Client: The target is an archaeal K Homology domain-containing protein, possibly just one domain of it. Where does my minibinder sit on it?

Target: MEFRQVVKVPRDRIGVLIGKDGMVKEMVEKRCNVKLYIDGNDDDVSVAIVSKDDTSTSTPPHTTPTPTVSTSSTSTSAEAIDINVFKAVEFVTAIARGFSPDRAMRLINDEECMINVINLKDHVGRSHNALQRIKGRLIGSNGKARRLMEELTGAYISVYGHYVAIIGKAEEVRLAGEAVTMLINGSMHSTVYNMLQKARRRAKMERLKLWEDEEDVGYLDANSKSDVGSGSSGGDDEV

Starting binder: DIFDYLANATSPEQAILNLMTLFQMYRRPVRRPRRPSPEELEELRRRVREVLEKIREKFPDDPEVQRLVDAVLAAIERLQ

Backbone model:
């Protein structure tokens, strides 16, 4: 049995996941060597992500040997994890949480990238007004807060529905998650930005120490200046 | 600490994503600065097991979390 995972995707995000002429779905299937099965027309659509292992003797939509359940339940080797399925799950989750396919591609293109998802209802309960206030704090005037947190951390941040999703390398995600949590808990924006700037300075100093030790010479991480923060590219990628 | 961060999932959905990240961190090739010693590898495995058990205990009634914890744990033991 092939390794598989299921992701619930809001119905209004399915079109983004499929893309024009199915090009996004097809790209993910090709890049991650998986098959996506989109099932259901509920408010939350089930997207099954299935390993497309070439050693597999059968495909899920064409269960030639046994369409009945009993022969497909041999589980001894079926739970062998396929890490490509994990990358596809992260991509689909990113789309579900409001990221464009272009920004979600970072998860596929960079093996060190991960996604973290913060459910705002866990922090402010079910009040619609409280949720909208918190989303307003996270986005800021004309999206300024979200963009500045992205600039200072290097992470991508999406505020969509009742979720905040963060794409980036582990340290970027951890810092952005901390910043988001501080804002949710009522910290002033200036306090959050000062914390992020201090963390960025510490990371730069650690890289300089490594250069002195001649271990990681040649990495360009120290050149992550805020070139994209000039505001020339669409600053309207808010939720 | 990233392991403590991953262990502190607040929902089953986040737990599943954290388990995926945890396994990818474990499977990622050791970076060139140095190859980890056997002691460092065993400490990594111990830390990963701790996160797995914390997530398992936090979401005991979520069958998908439990399935993925079991799958990751089994895969880690096979990769020794």
């Amino acid at each position: 049995m092939e390794f598989r995972q299921v992701v619930k995707v809001p119905r209004d995000r399915i079109g983004v996941l499929i893309g024009k002429d199915g090009m996004v779905k097809e790209m993910v299937e090709k890049r991650c060597n998986v098959k996506l099965y989109i099932d259901g027309n509920d408010d939350d659509v089930s997207v099954a992500i299935v390993s497309k292992d070439d050693t597999s003797t059968s495909t899920p939509p064409h269960t030639t040997p046994t369409p009945t359940v009993s022969t497909s339940s041999t589980s001894t080797s079926a739970e062998a994890i396929d890490i490509n399925v994990f990358k596809a799950v992260e991509f689909v989750t990113a789309i579900a949480r409001g990221f464009s396919p272009d920004r979600a591609m970072r998860l596929i293109n960079d093996e060190e990238c991960m996604i973290n998802v913060i459910n705002l209802k866990d922090h402010v309960g079910r009040s619609h007004n409280a949720l909208q206030r918190i989303k307003g704090r996270l986005i800021g005037s004309n999206g300024k807060a979200r963009r500045l947190m992205e600039e200072l951390t290097g992470a991508y941040i999406s505020v969509y529905g009742h979720y905040v999703a963060i794409i980036g390398k582990a340290e970027e995600v951890r810092l952005a998650g901390e910043a988001v949590t501080m804002l949710i808990n009522g910290s002033m924006h200036s306090t959050v930005y000062n914390m992020l700037q201090k963390a960025r300075r510490r990371a730069k100093m650690e890289r300089l120490k490594l250069w002195e030790d001649e271990e990681d010479v040649g990495y360009l991480d120290a050149n992550s200046k805020s070139d994209v923060g000039s505001g020339s590219s669409g600053g309207d990628d808010e939720v | 600490d990233i392991f403590d961060y991953l262990a502190n999932a607040t929902s089953p959905e986040q737990a599943i994503l954290n388990l995926m990240t945890l396994f990818q961190m474990y499977r990622r090739p050791v970076r060139r600065p140095r190859r980890p010693s056997p002691e460092e590898l065993e400490e990594l495995r111990r830390r990963v097991r701790e996160v797995l058990e914390k997530i398992r205990e936090k979401f005991p009634d979520d069958p998908e979390v439990q399935r993925l914890v079991d799958a990751v744990l089994a895969a880690i033991e096979r990769l020794q």

Consultant: It covers the target helix carrying I83, F86 and E90, the preceding loop around I81, and the strand from M114 to I118. Binder helix 2 makes most of the contact, flanked by helices 1 and 4. All structures and binding effects here are computed, not measured. Each trial is compared with the template, the best design so far.

Client: In the first trial, does Q24L+R31I bind more tightly than the starting design?

Consultant: No, less tightly, by prediction. In helix 2, Q24 touches target I83 and F86 and hydrogen-bonds to K87 and E90. Leucine cannot form those bonds and keeps only I83. Binder I31 settles against target E112, but the pose shifts, and the lost bonds may outweigh that gain.

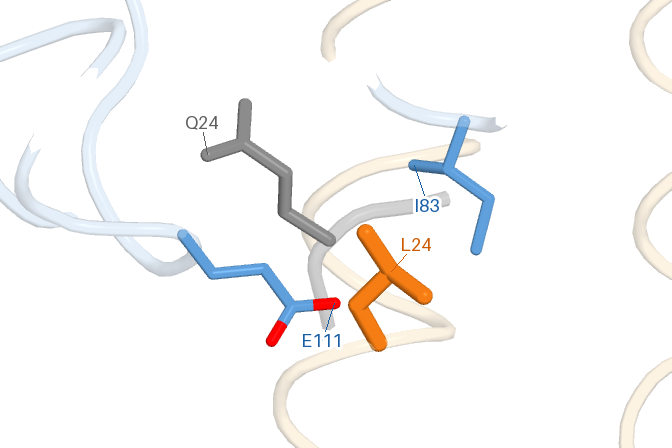
Q24L near target I83 and E111, with the old binder overlaid on the new pose; old side chains are gray, new ones orange and target residues blue. Each close-up shows one of several predicted models, with close polar atoms joined by dashes; the description keeps to bonds found in a majority of the models.

Client: What does Q14H+T21D do to affinity?

Consultant: It sharply reduces predicted affinity. Both changes are in helix 2. H14 keeps the hydrogen bond to target N116 but loses the one to the V117 backbone. D21 still touches target M114, yet brings a negative charge near E90. Repulsion may explain why the pose shifts.

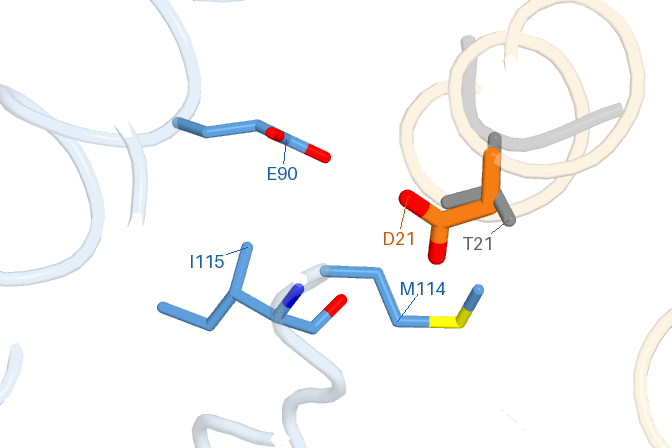
T21D with target E90, M114 and I115.

Client: How does R28K+E64R affect recognition of the target?

Consultant: Predicted recognition suffers. In helix 2, K28 gains a hydrogen bond to the backbone of target E111, but lies near the similarly charged K87. In helix 4, R64 gives up a faint contact with target Q5, and nearby binder R67 loses its hydrogen bonds to Q5 and the R4 backbone.

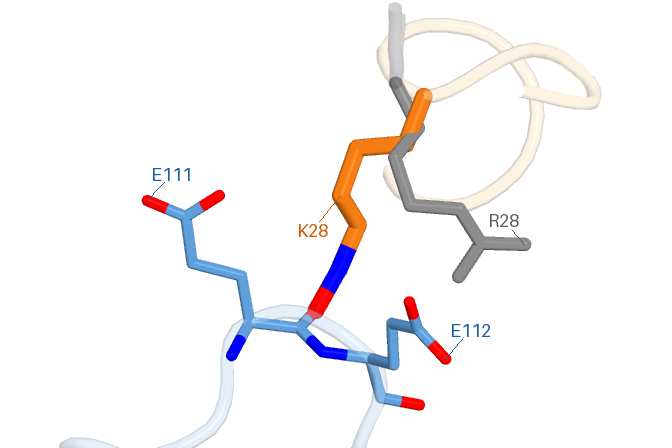
R28K with target E111 and E112.

Client: Does Y5K+R67L hold on more tightly?

Consultant: Seemingly not; its modelled grip loosens greatly. Y5 in helix 1 hydrogen-bonds to target N116, whereas lysine finds no stable partner. Leucine cannot reproduce R67's hydrogen bonds or its salt bridge to target E79. With both flanking helices losing attachments, the pose moves.

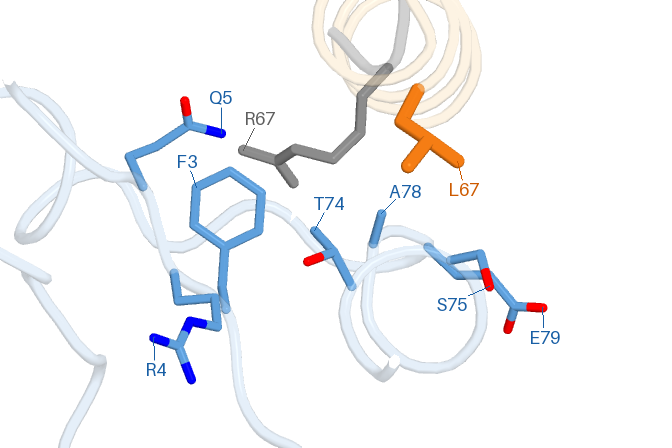
R67L with target R4, Q5, S75 and E79.

Client: Does Q14E+T21N bind more tightly than the template?

Consultant: Yes, it is predicted to, and it becomes the template. E14 loses glutamine's hydrogen bonds and only grazes target N116 and V117. N21 keeps threonine's contact with target M114 and adds a hydrogen bond to the I115 backbone. A neutral amide plausibly suits this strand near acidic E90, though neither change is tested alone.

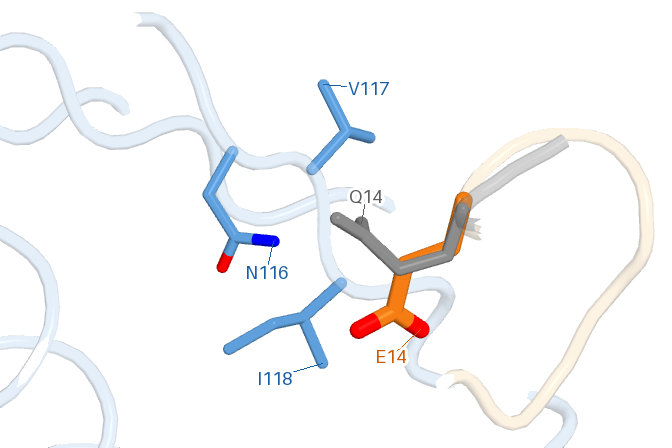
Q14E with target N116, V117 and I118.

Client: What does Q24W+A71V do to affinity?

Consultant: It reduces it greatly in the prediction. Of glutamine's target partners, I83, F86, K87 and E90, tryptophan keeps only I83, perhaps because its rigid ring fits poorly. In helix 4, V71 touches target I81 as alanine does, but binder V72 leaves I81 and R67 leaves E79.

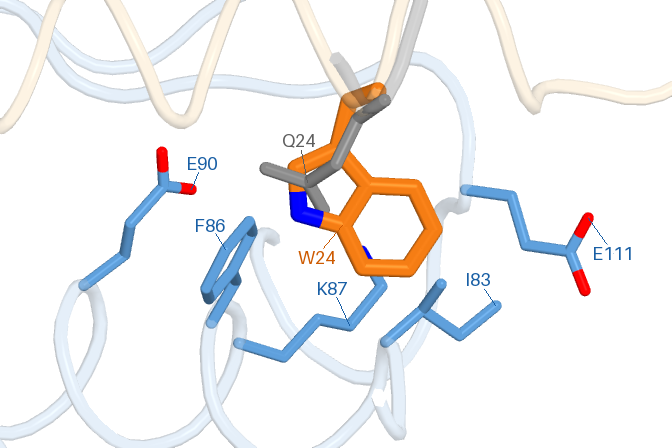
Q24W with target I83, F86, K87 and E90.

Client: How does N18Q+M20Y affect recognition?

Consultant: Predicted recognition suffers badly, and no reliable pose emerges. In the template's helix 2, N18 only brushes target N116, while M20 nestles against Q5, F86 and V89. Tyrosine may be too bulky there, but without a pose that is conjecture.

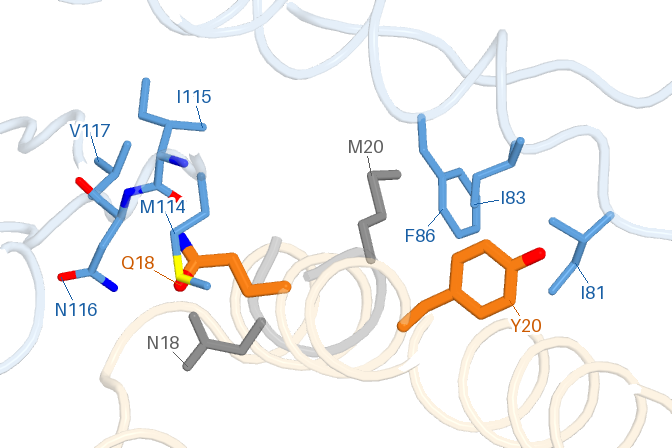
M20Y and N18Q overlaid on the earlier pose, with target F86, M114, N116 and V117.

Client: Does M20L+N21Q hold on more tightly?

Consultant: Apparently not; the computed grip is much looser. L20 keeps target F86 and V89 but misses Q5. The longer Q21 still bonds to the target I115 backbone but leaves M114. Helix 1 also loses contact with target A170, R174 and G177. Even similar side chains seem to alter the fit.

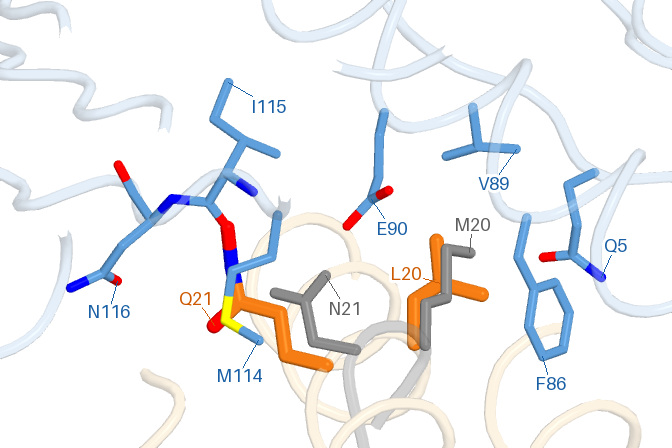
M20L and N21Q with target Q5, F86, V89, M114 and I115.

Client: Does I2V+A71Y bind more tightly?

Consultant: No, predicted binding is weaker. In helix 1, V2 keeps target A170 and adds R174. Y71 trades target I81 for M1, F3, F86 and a hydrogen bond to D82. However, binder F23 leaves I81 and R67 leaves E79, so the ring may displace useful contacts while making its own.

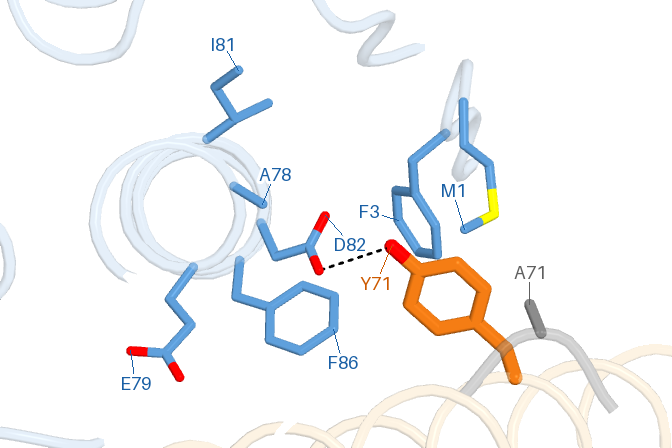
A71Y with target M1, F3, I81, D82 and F86.

Client: What does E13V+R31Y do to affinity?

Consultant: It lowers predicted affinity steeply, leaving no dependable pose. In the template, these helix 2 residues hardly reach the target, with E13 grazing Y163 and R31 grazing E112. Such faint contacts do not explain the drop.

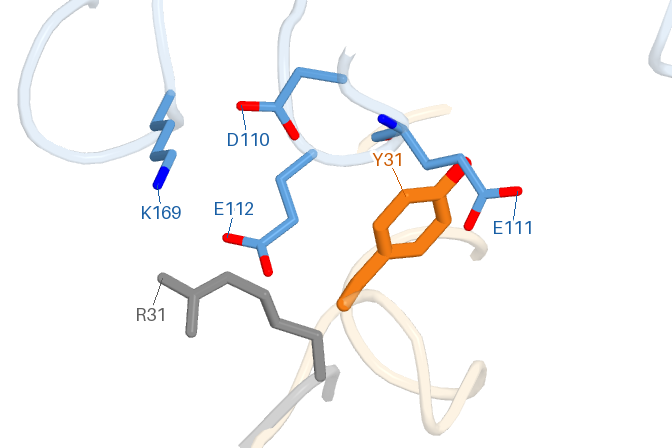
R31Y overlaid on the earlier pose, with target D110, E111, E112 and K169.

Client: How does R28E+E64D affect recognition?

Consultant: Recognition is expected to suffer. In this template, R28 forms a salt bridge with target E111, and glutamate probably turns that attraction into repulsion. D64 has no lasting target contact, the pose shifts, and binder R67 loses target Q5 and E79.

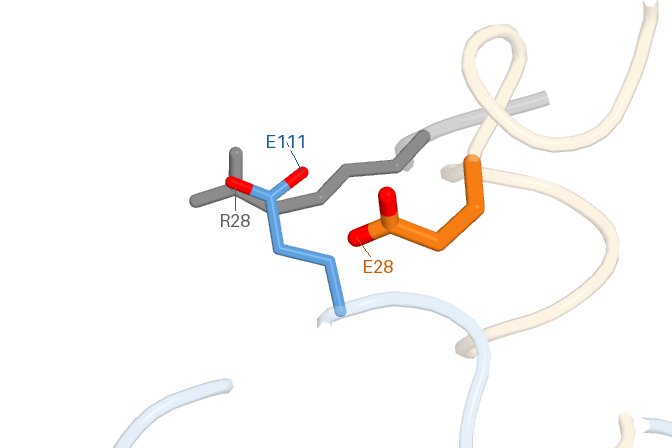
R28E with target E111.

Client: Does E64L+A71Q hold on more tightly?

Consultant: Seemingly not; its predicted hold weakens. Q71 touches target I81 as alanine does, and L64 no longer brushes Q5. Binder V72 loses I81, while R67 loses its hydrogen bond to Q5 and its packing against E79. E64 may help position R67, although the paired changes leave that uncertain.

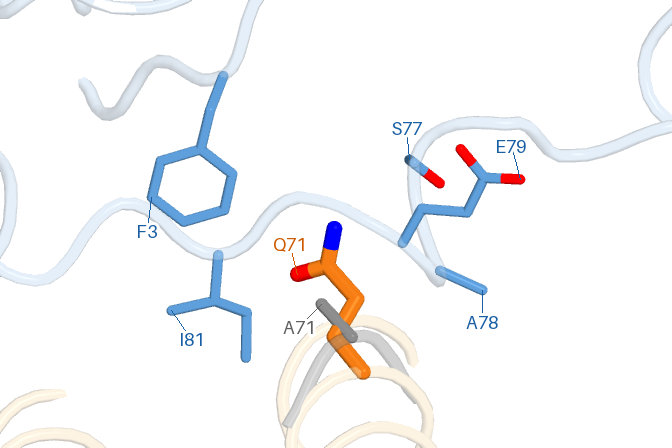
A71Q with target F3, E79 and I81.

Client: Does R27E+R28L bind more tightly?

Consultant: No, far less tightly in the prediction, with no trustworthy pose. In the template's helix 2, R27 rests against target I83 and R28 pairs with E111. Removing their positive charges and adding a negative one may suit this acid-rich surface poorly.

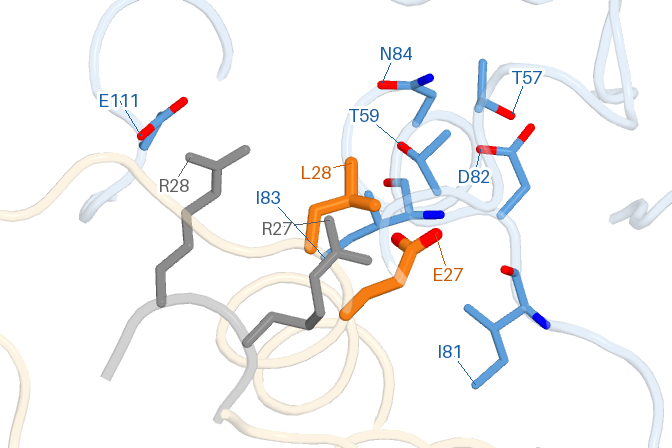
R27E and R28L overlaid on the earlier pose, with target D82, I83 and E111.

Client: What does Q24M+P29A do to affinity?

Consultant: It raises predicted affinity, and both changes enter the template. M24 gives up the hydrogen bond to target E90 but lies along I83, F86, K87 and E90. Its flexible, unbranched chain may follow a surface that leucine and tryptophan cannot. Neither P29 nor A29 stays in contact with the target, though removing proline could steady helix 2. The gain comes despite binder R28 losing its salt bridge to E111.

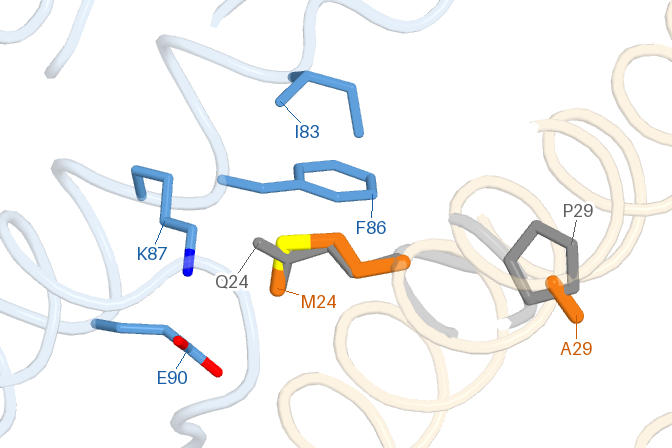
Q24M and P29A with target I83, F86, K87 and E90.

Client: How does D1E+R78Q affect recognition?

Consultant: Predicted recognition looks essentially the same, so the template stays. At the binder's N-terminus, either acid only skims target R174. In helix 4, glutamine loses R78's faint contacts with target E79, A80 and I81. Both positions seem peripheral.

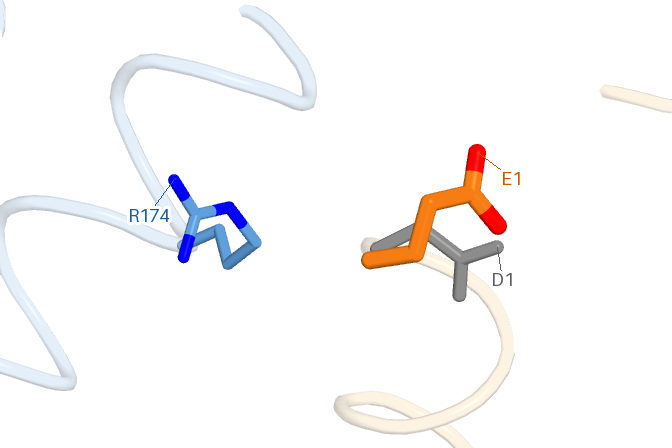
D1E with target R174.

Client: Does M25E+E64L hold on more tightly?

Consultant: It seems not; the modelled hold is far weaker. In helix 2, E25 still touches target M114, but a charge probably suits that greasy side chain less than methionine does. L64 again makes no stable contact. Elsewhere, binder L17 loses target T93, while F23 and L68 lose F86.

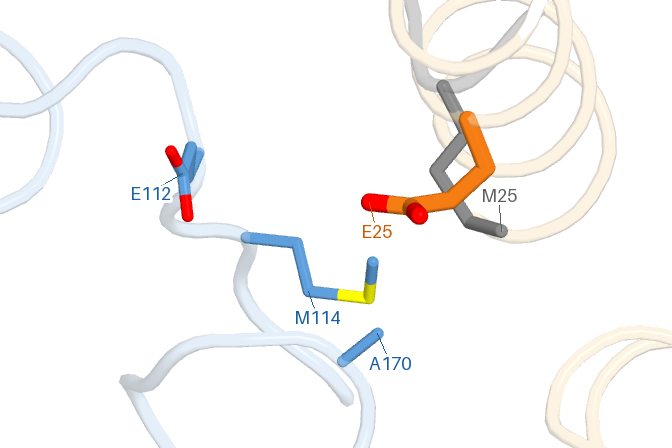
M25E with target E112, M114 and A170.

Client: Does A71L+V72A bind more tightly?

Consultant: No, just about as tightly by prediction, so the template stays. L71 keeps target I81 and adds F3 and E79, while the smaller A72 nearly leaves I81. Binder L68 switches from target F86 to F3, and N18 gains a hydrogen bond to N116. Gains and losses may cancel.

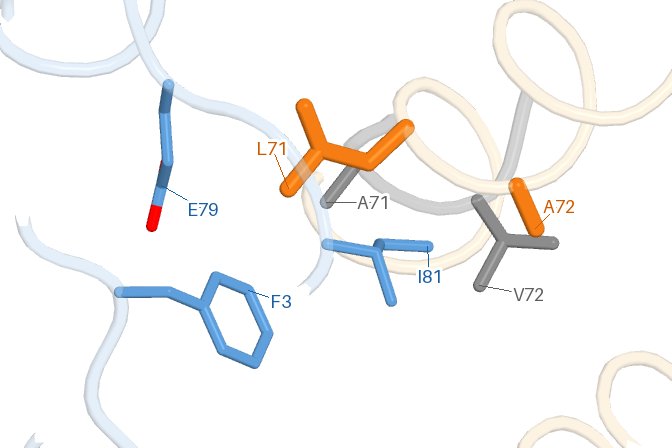
A71L and V72A with target F3, E79 and I81.

Client: Which design is best overall?

Consultant: The one carrying Q14E+T21N+Q24M+P29A. It is predicted to bind far better than the start, with a confidently modelled interface.

Its sequence is: DIFDYLANATSPEEAILNLMNLFMMYRRAVRRPRRPSPEELEELRRRVREVLEKIREKFPDDPEVQRLVDAVLAAIERLQ

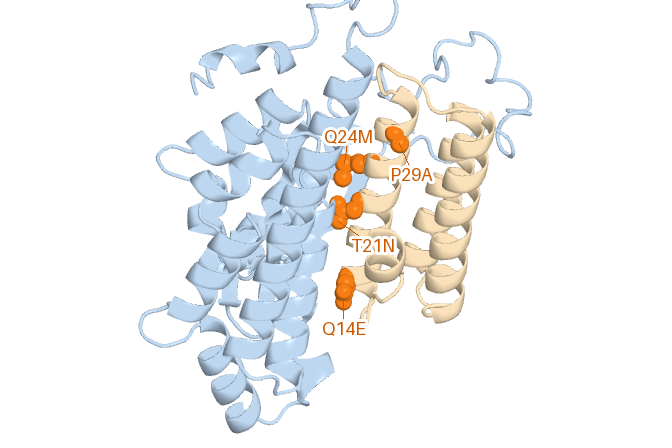
The final complex, with the target pale blue, the binder pale orange and side chains that differ from the start as orange spheres.

Client: What does this target want from a binder?

Consultant: The predictions favor a largely nonpolar face on helix 2. Binder L17 covers target T93 and V117, while M20, F23 and M24 surround F86. Flexible methionine is favored over leucine or an aromatic ring at 20 and 24. Beside target M114, they favor nonpolar M25 and a short, neutral amide at 21 that bonds to the I115 backbone.

On the flanks, binder I2 meets target A170, Y5 bonds to N116 and T10 bonds to D122. R67 lies against target E79, L68 against F86, and the compact nonpolar pair at 71 and 72 against I81, where some bulk can move from 72 to 71.

Because the changes come in pairs, these preferences are inferences. The predictions favor keeping binder R27, R28 and E64, and avoiding acids at 21, 25, 27 and 28, a large ring at 71, and new contacts that come at the cost of the packing around target I81 and F86.